Target, an FBP domain-containing protein from a Candidatus Saccharibacteria bacterium: MHTVSRQELEDLLKQANIKPRLKRELRFVPEEITHWKERDFLAVLNKSKSEGVLIIPRAEATRILPFRLQKRTANASGRVEAIICDICATWQRGSNSAIISIVDSDKSSRSFLCCQDLDCSLHVRDITPAAAISRTQLRETMTVEDRIERLNQRLNEKF

Starting binder, a nanobody: QVKLEESGGGSVQAGGSLRLSCAASGHISSLYIMGWFRQVPGKEREGVARIVSGYDFTWYADSVRDRFTISQDNAKNTVYLQMNSLKLEDTAIYYCTLVDLDVGDDEPPIEVWGQGTQVTVSS

Here is the predicted structure of the unmutated complex.
């Protein structure tokens, strides 16, 4: 988000071509958003955190994509399984996992496993406890710079 | 309990190739890491390569990068290590490993080891 100011984003959200109901329900409180410059994307959610918009800066234009966020369902043993986030590759326990859905057309959508917190940019930058746990569990030795590059590649591929 | 079945080891001249296979069976979750460690007698064991189940997330030790390739057949819970341009320094016992990442919040991941396969590179 280092290329987009908080004020610019407020203006973009007002002009966004998204469903009026969703636009009214979005909870955007810029003062509550930490690590603004480190965020490769931002999620702005409704109060129930079930729907929102992904804001993805691009060289030519900032993308604003409606999405749904779904709680994962317990398996046959009554447990929500751990995941690898499809956006940032961070290992997450079931308690911090979700399904993100993007509607492509009337009959088509894309769904991915993600960090429930959508703090993927912070995870790859070692800002969160989950990052340290994930590197230990995956025995990953990639540099921070390489993890950031991987995240941005996946943003381009999935969104 | 998870069991690992290793195959493909043996002897080869320097510059040659070998392919290791490891198949996992038993109670396996949908989220695990498989791969290889190796140990030269008198030295500490070292990680060689690994892959996350169902993903193309791979990792390689610097000493084998660009020479070794790990791949998987996820339907068979099997991983393969293609070892090309083998060097004398690659001589070691290669251990297949599986780390089950789908554990409870208070539990460490479960790690399982194969019996090991000798790889010998001669000049």
């Amino acid at each position: 988000m280092h290329t987009v100011s908080r004020q610019e984003l407020e203006d973009l959200l007002k002009q966004a071509n998204i469903k009026p109901r969703l636009k009214r329900e979005l909870r955007f409180v810029p003062e509550e958003i930490t690590h603004w410059k480190e965020r490769d994307f931002l999620a702005v959610l409704n109060k129930s955190k079930s729907e929102g918009v992904l804001i993805i800066p691009r060289a030519e234009a900032t993308r604003i994509l409606p999405f749904r966020l779904q709680k994962r369902t317990a398996n046959a043993s009554g447990r929500v399984e751990a995941i690898i986030c499809d956006i940032c590759a961070t290992w997450q326990r079931g308690s911090n996992s979700a399904i993100i859905s993007i509607v492509d057309s009337d009959k088509s959508s894309r769904s991915f496993l993600c960090c429930q917190d959508l703090d993927c940019s912070l995870h790859v930058r070692d800002i969160t406890p989950a990052a340290a746990i994930s590197r230990t569990q995956l025995r990953e030795t990639m540099t921070v710079e390489d993890r950031i590059e991987r995240l941005n590649q996946r943003l381009n591929e999935k969104f | 309990q998870v069991k690992l079945e290793e195959s493909g080891g043996g002897s080869v001249q320097a510059g040659g190739s070998l392919r290791l296979s490891c198949a996992a069976s038993g109670h396996i979750s949908s989220l695990y890491i498989m791969g290889w460690f190796r140990q030269v007698p008198g030295k500490e064991r070292e990680g060689v390569a690994r892959i996350v189940s169902g993903y193309d997330f791979t990792w390689y030790a610097d000493s084998v990068r660009d020479r070794f390739t790990i791949s998987q057949d996820n339907a068979k819970n099997t991983v393969y290590l293609q070892m090309n341009s083998l060097k004398l320094e690659d001589t070691a016992i290669y251990y297949c490993t599986l780390v089950d990442l789908d554990v409870g919040d208070d539990e460490p991941p479960i790690e399982v080891w194969g019996q090991g396969t000798q790889v010998t590179v001669s000049s």

The site combines a hydrophobic patch (target Ile83, Ile84, Ala89, Trp91 and Leu138) with charged loop residues (Arg79, Glu81, Arg93 and Arg139). The nanobody's CDR1 and CDR2 loops cover much of the patch, while CDR3 reaches Trp91 and the charges. Numbering runs sequentially along each chain, not by an antibody scheme. Every structure and binding verdict here comes from computation, not experiment. Each variant is built on the template, the best design so far.

The first variant, Thr58Ser, is level with the template by the score. This CDR2 threonine has no stable contact with the target, so its methyl group may matter little, although the variant cannot be placed reliably. The starting design remains the template.

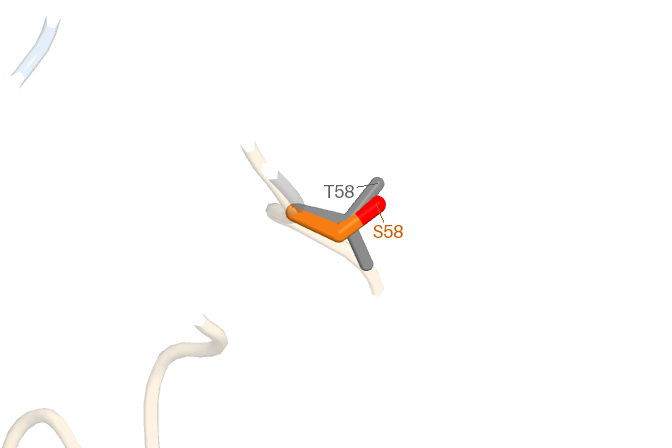
Thr58Ser, with the old side chain gray and the new orange; target residues, blue in other close-ups, are too distant to appear. Each close-up shows one of several predicted models, with close polar atoms joined by dashes; a bond that most other predictions lack is treated as absent in the text.

Arg50Gly/Gly104Lys has a neutral predicted effect and is not kept. In the template, CDR2 Arg50 hydrogen-bonds to the backbone of target Leu138 and Arg139, and the backbone of CDR3 Gly104 bonds to target Arg93. The variant's binding position is uncertain, so contacts cannot explain the tie.

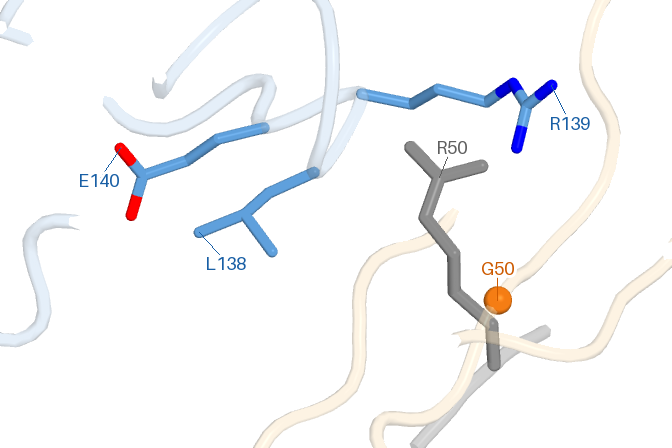
Arg50Gly beside target Leu138, Arg139 and Glu140.

Ile33Leu/Pro108Glu comes out ahead in the prediction and becomes the template. In CDR1, leucine rests against target Leu138 as isoleucine did. In CDR3, a proline with no lasting contact gives way to a glutamate that forms a salt bridge with target Arg93 and a hydrogen bond with Gln137. Nearby, binder Val103 gains contact with Trp91, and the Glu107 backbone bonds to Arg93. The glutamate looks the likelier contributor, but neither substitution is tested alone.

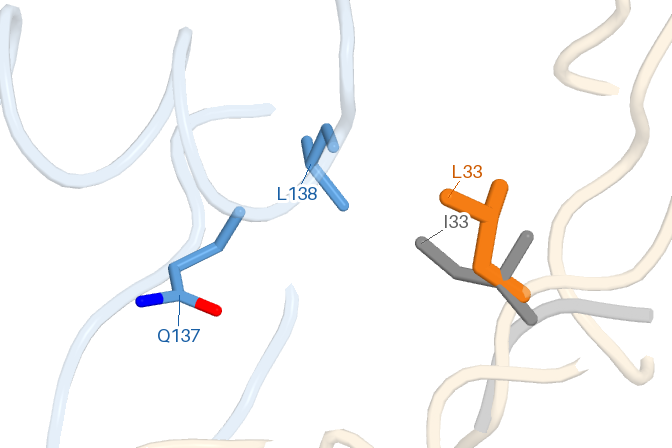
Ile33Leu with target Gln137 and Leu138.

Gly104Glu/Glu111Arg is inferior by the score. The second substitution removes a CDR3 salt bridge to target Arg139 and puts a positive charge in its place. Repulsion is plausible, but no dependable complex emerges, and Glu104 may share the cost.

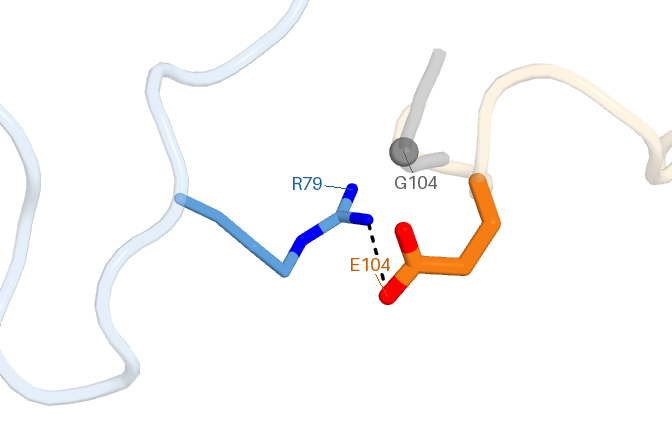
Gly104Glu near target Arg79.

Leu31Tyr/Leu33Trp is expected to be a much weaker binder. The template's two CDR1 leucines lie against target Ile83 and Leu138, respectively. Aromatic rings may be too bulky for these spaces, though the variant has no trustworthy pose in which to check this.

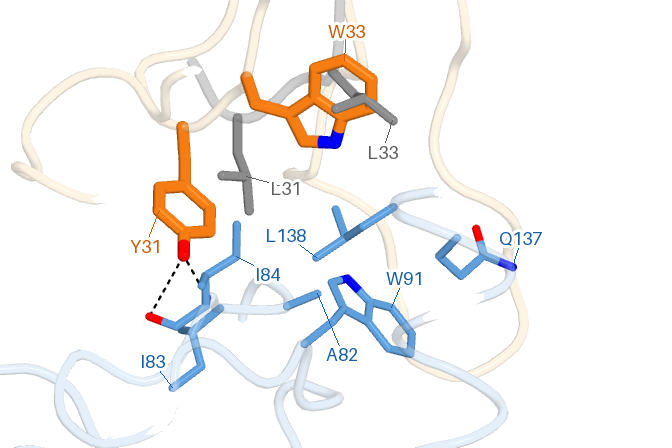
Leu31Tyr/Leu33Trp with target residues including Ile83, Ile84, Trp91 and Leu138.

For Leu101Pro, the predicted effect is strongly negative. Leu101 in CDR3 hydrogen-bonds through its backbone to target Trp91 and nestles against Trp91 and Leu138. Proline lacks an amide hydrogen, restricts the backbone and has less reach, so it could disturb both roles. How this variant would sit is unresolved.

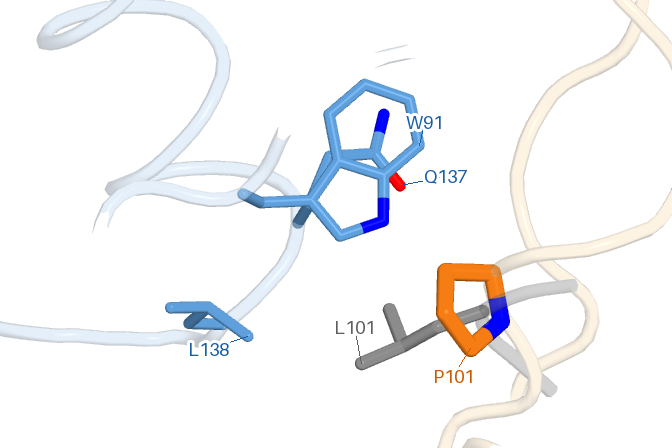
Leu101Pro beside target Trp91, Gln137 and Leu138.

Gly104Met/Asp105Thr comes out about even in the prediction, and the template stays. Both original CDR3 residues make backbone hydrogen bonds to target Arg93, and Asp105 also bonds to Ser95; neither replacement holds a steady contact. Binder Arg50, Trp59 and Leu101 lose contacts too. Gains elsewhere may compensate: binder Ser30 bonds to target Glu81, Tyr55 to the Ile84 backbone, and Asp56 pairs with Arg154.

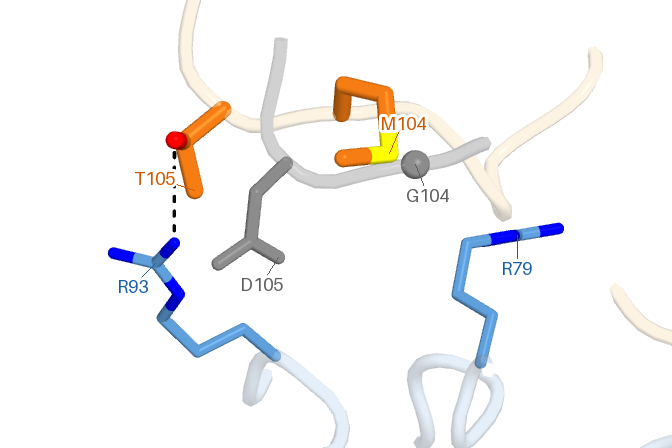
Gly104Met/Asp105Thr near target Arg79 and Arg93, with the old binder laid onto the new pose.

Leu31Ile/Arg50Ser/Val52Leu is superior by the score and is carried forward. Ile31 reaches target Ile84 as well as Ile83. In CDR2, Val52 only grazes Ile84, whereas the longer leucine sits against both Ile84 and Leu138. Ser50 gives up the arginine's hydrogen bonds but also removes a positive charge beside target Arg139, which binder Leu33 and Trp59 now contact. Binder Val103 adds a backbone-to-backbone hydrogen bond with target Ala82. Fuller packing and less repulsion may both help, but their shares cannot be separated.

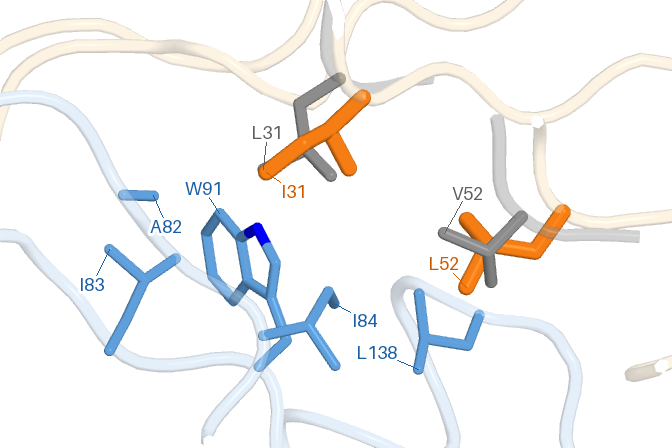
Leu31Ile and Val52Leu with target Ala82, Ile83, Ile84, Trp91 and Leu138.

Val103Ile/Gly104Ala falls behind in the prediction. Ile103 still meets target Trp91 but loses the backbone bond to Ala82. Ala104 retains the bond to target Arg93 and adds contact with Arg79, which also gains a salt bridge from binder Asp102. The lost backbone pairing may outweigh these additions.

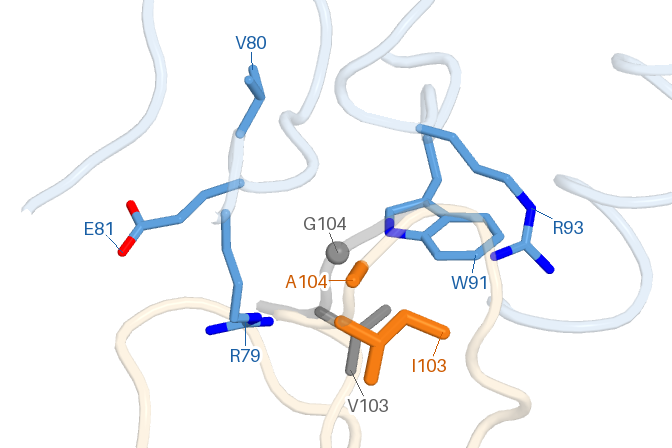
Val103Ile/Gly104Ala with target Arg79, Val80, Glu81, Trp91 and Arg93.

Gly104Pro is expected to be a weaker binder than the template. Like alanine, proline touches target Arg79 and keeps the Arg93 bond, and the Asp102 salt bridge appears again. However, binder Val103 loses its bond to Ala82, Asp105 its packing against Ser95, and Glu107 its salt bridge to Arg79. Glycine's flexibility probably helps this template's loop make these contacts together.

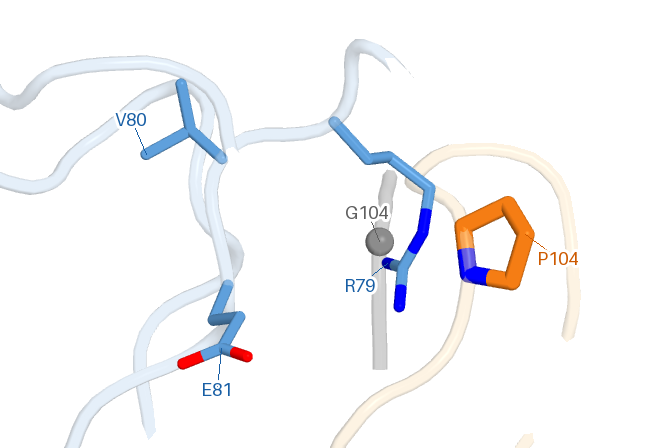
Gly104Pro beside target Arg79, Val80 and Glu81.

Tyr55Arg/Phe57Val/Leu101Phe is far inferior by the score. In CDR2, a charged residue replaces the tyrosine lying on hydrophobic target Ile84, and valine replaces a phenylalanine that just brushes Arg150. In CDR3, a rigid ring replaces the leucine against Trp91. With no reliable model of the complex, any of the three could be responsible.

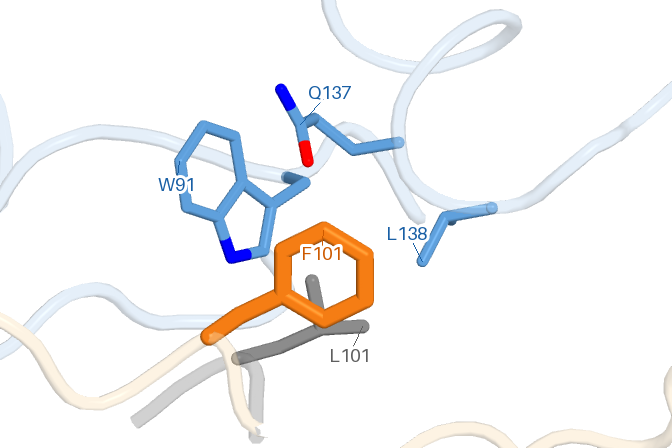
Leu101Phe near target Trp91, Gln137 and Leu138, with the variant laid onto the template's pose.

The predicted effect of Asp102Gly is positive, and this variant becomes the template. The CDR3 aspartate presses against target Glu81, putting two negative charges together. Glycine removes that pairing and makes a backbone hydrogen bond to target Arg79. The gain belongs to this one substitution, probably through relieved repulsion, added backbone freedom or both.

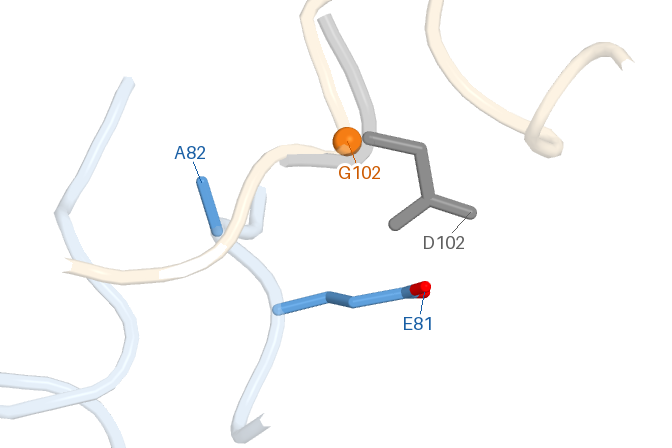
Asp102Gly beside target Glu81 and Ala82.

Ile31Thr/Phe57Ile comes out behind in the prediction. The smaller, more polar Thr31 keeps target Ile84 but loses Ile83. Phe57, which in this template rests against target Ala89 and Arg150, becomes an isoleucine that only skims Arg154. Binder Trp59 also leaves Arg139. Thinner hydrophobic coverage at either position could explain the result.

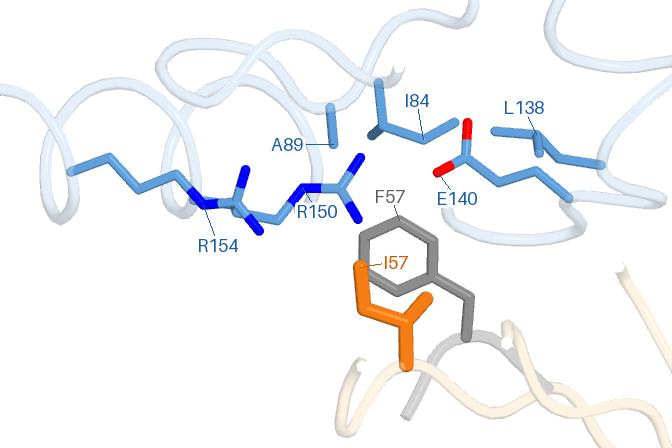
Phe57Ile with target residues including Ile84, Ala89, Arg150 and Arg154.

Asp105Glu/Glu107Asn has a large negative predicted effect. In the template's CDR3, Asp105 hydrogen-bonds to target Arg93, Gly94 and Ser95, while Glu107 forms a salt bridge with Arg79 and a backbone bond with Arg93. The longer Glu105 hardly meets Arg93, and neutral Asn107 has no stable partner. The backbone bonds of binder Val103 and Gly104 vanish too, suggesting that one or both original acids hold the loop in position.

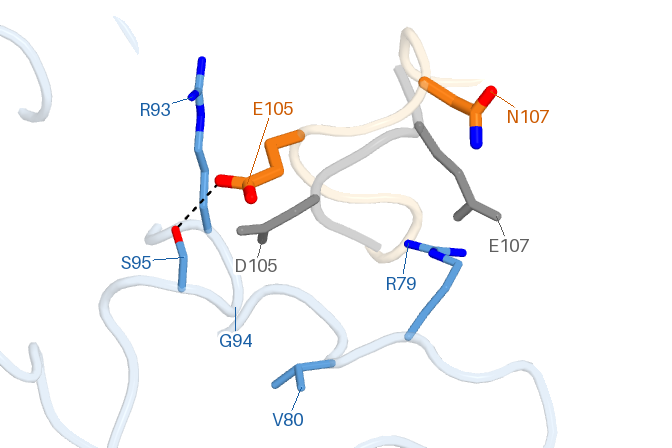
Asp105Glu/Glu107Asn with target Arg79, Val80, Arg93, Gly94 and Ser95.

Ile31Leu/Phe57Met is expected to be a stronger binder and is kept. The restored Leu31 covers target Ile83 and Ile84 just as isoleucine does, and Met57 keeps Ala89 while releasing Arg150. Binder Trp59 trades target Arg139 for Leu138, the backbone of framework Tyr60 bonds to Thr141, and Tyr55 leaves Ile84. Flexible methionine may let CDR2 settle differently, but the contacts do not single out either substitution.

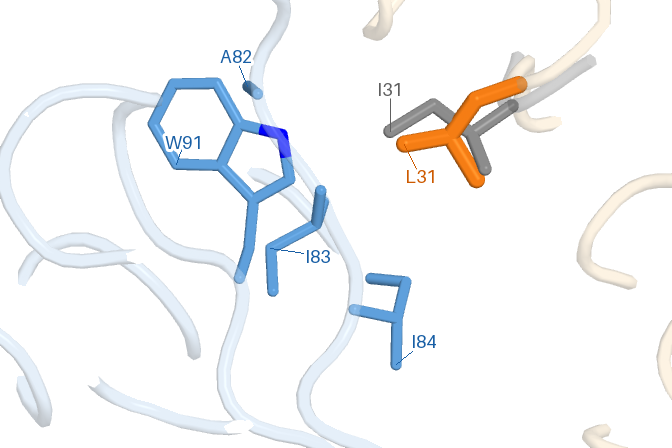
Ile31Leu with target Ala82, Ile83, Ile84 and Trp91.

This last template is the best design overall and is far superior to the start by the score. It carries Ile33Leu/Arg50Ser/Val52Leu/Phe57Met/Asp102Gly/Pro108Glu, and its interface is predicted with confidence.

Final binder: QVKLEESGGGSVQAGGSLRLSCAASGHISSLYLMGWFRQVPGKEREGVASILSGYDMTWYADSVRDRFTISQDNAKNTVYLQMNSLKLEDTAIYYCTLVDLGVGDDEEPIEVWGQGTQVTVSS

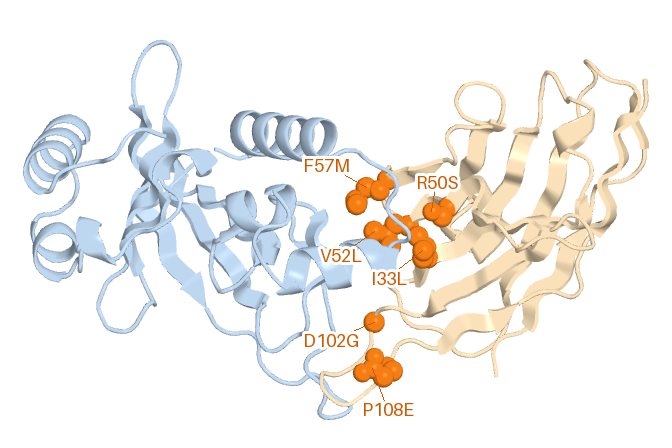
The final complex, target pale blue and binder pale orange, with side chains that differ from the start as orange spheres.

Against this target, the predictions favor medium-sized nonpolar side chains over the hydrophobic patch: binder Leu31 on target Ile83 and Ile84, Leu33 on Leu138, Leu52 on Ile84, Met57 on Ala89, and Leu101 and Val103 on Trp91. Binder Trp59 extends this coverage from Leu138 to Thr141. In CDR3, they favor glycines at 102 and 104 within a run of backbone hydrogen bonds, a short aspartate at 105 for target Gly94 and Ser95, and glutamates at 107, 108 and 111 facing target Arg79, Arg93 and Arg139, respectively.

Single substitutions argue against proline at binder position 101 or 104, and against aspartate at 102 beside target Glu81. Combined substitutions, with less certainty, argue against aromatic bulk at 31 and 33, beta-branched residues at 57, a positive charge at 111, and disturbing the acids at 105 and 107.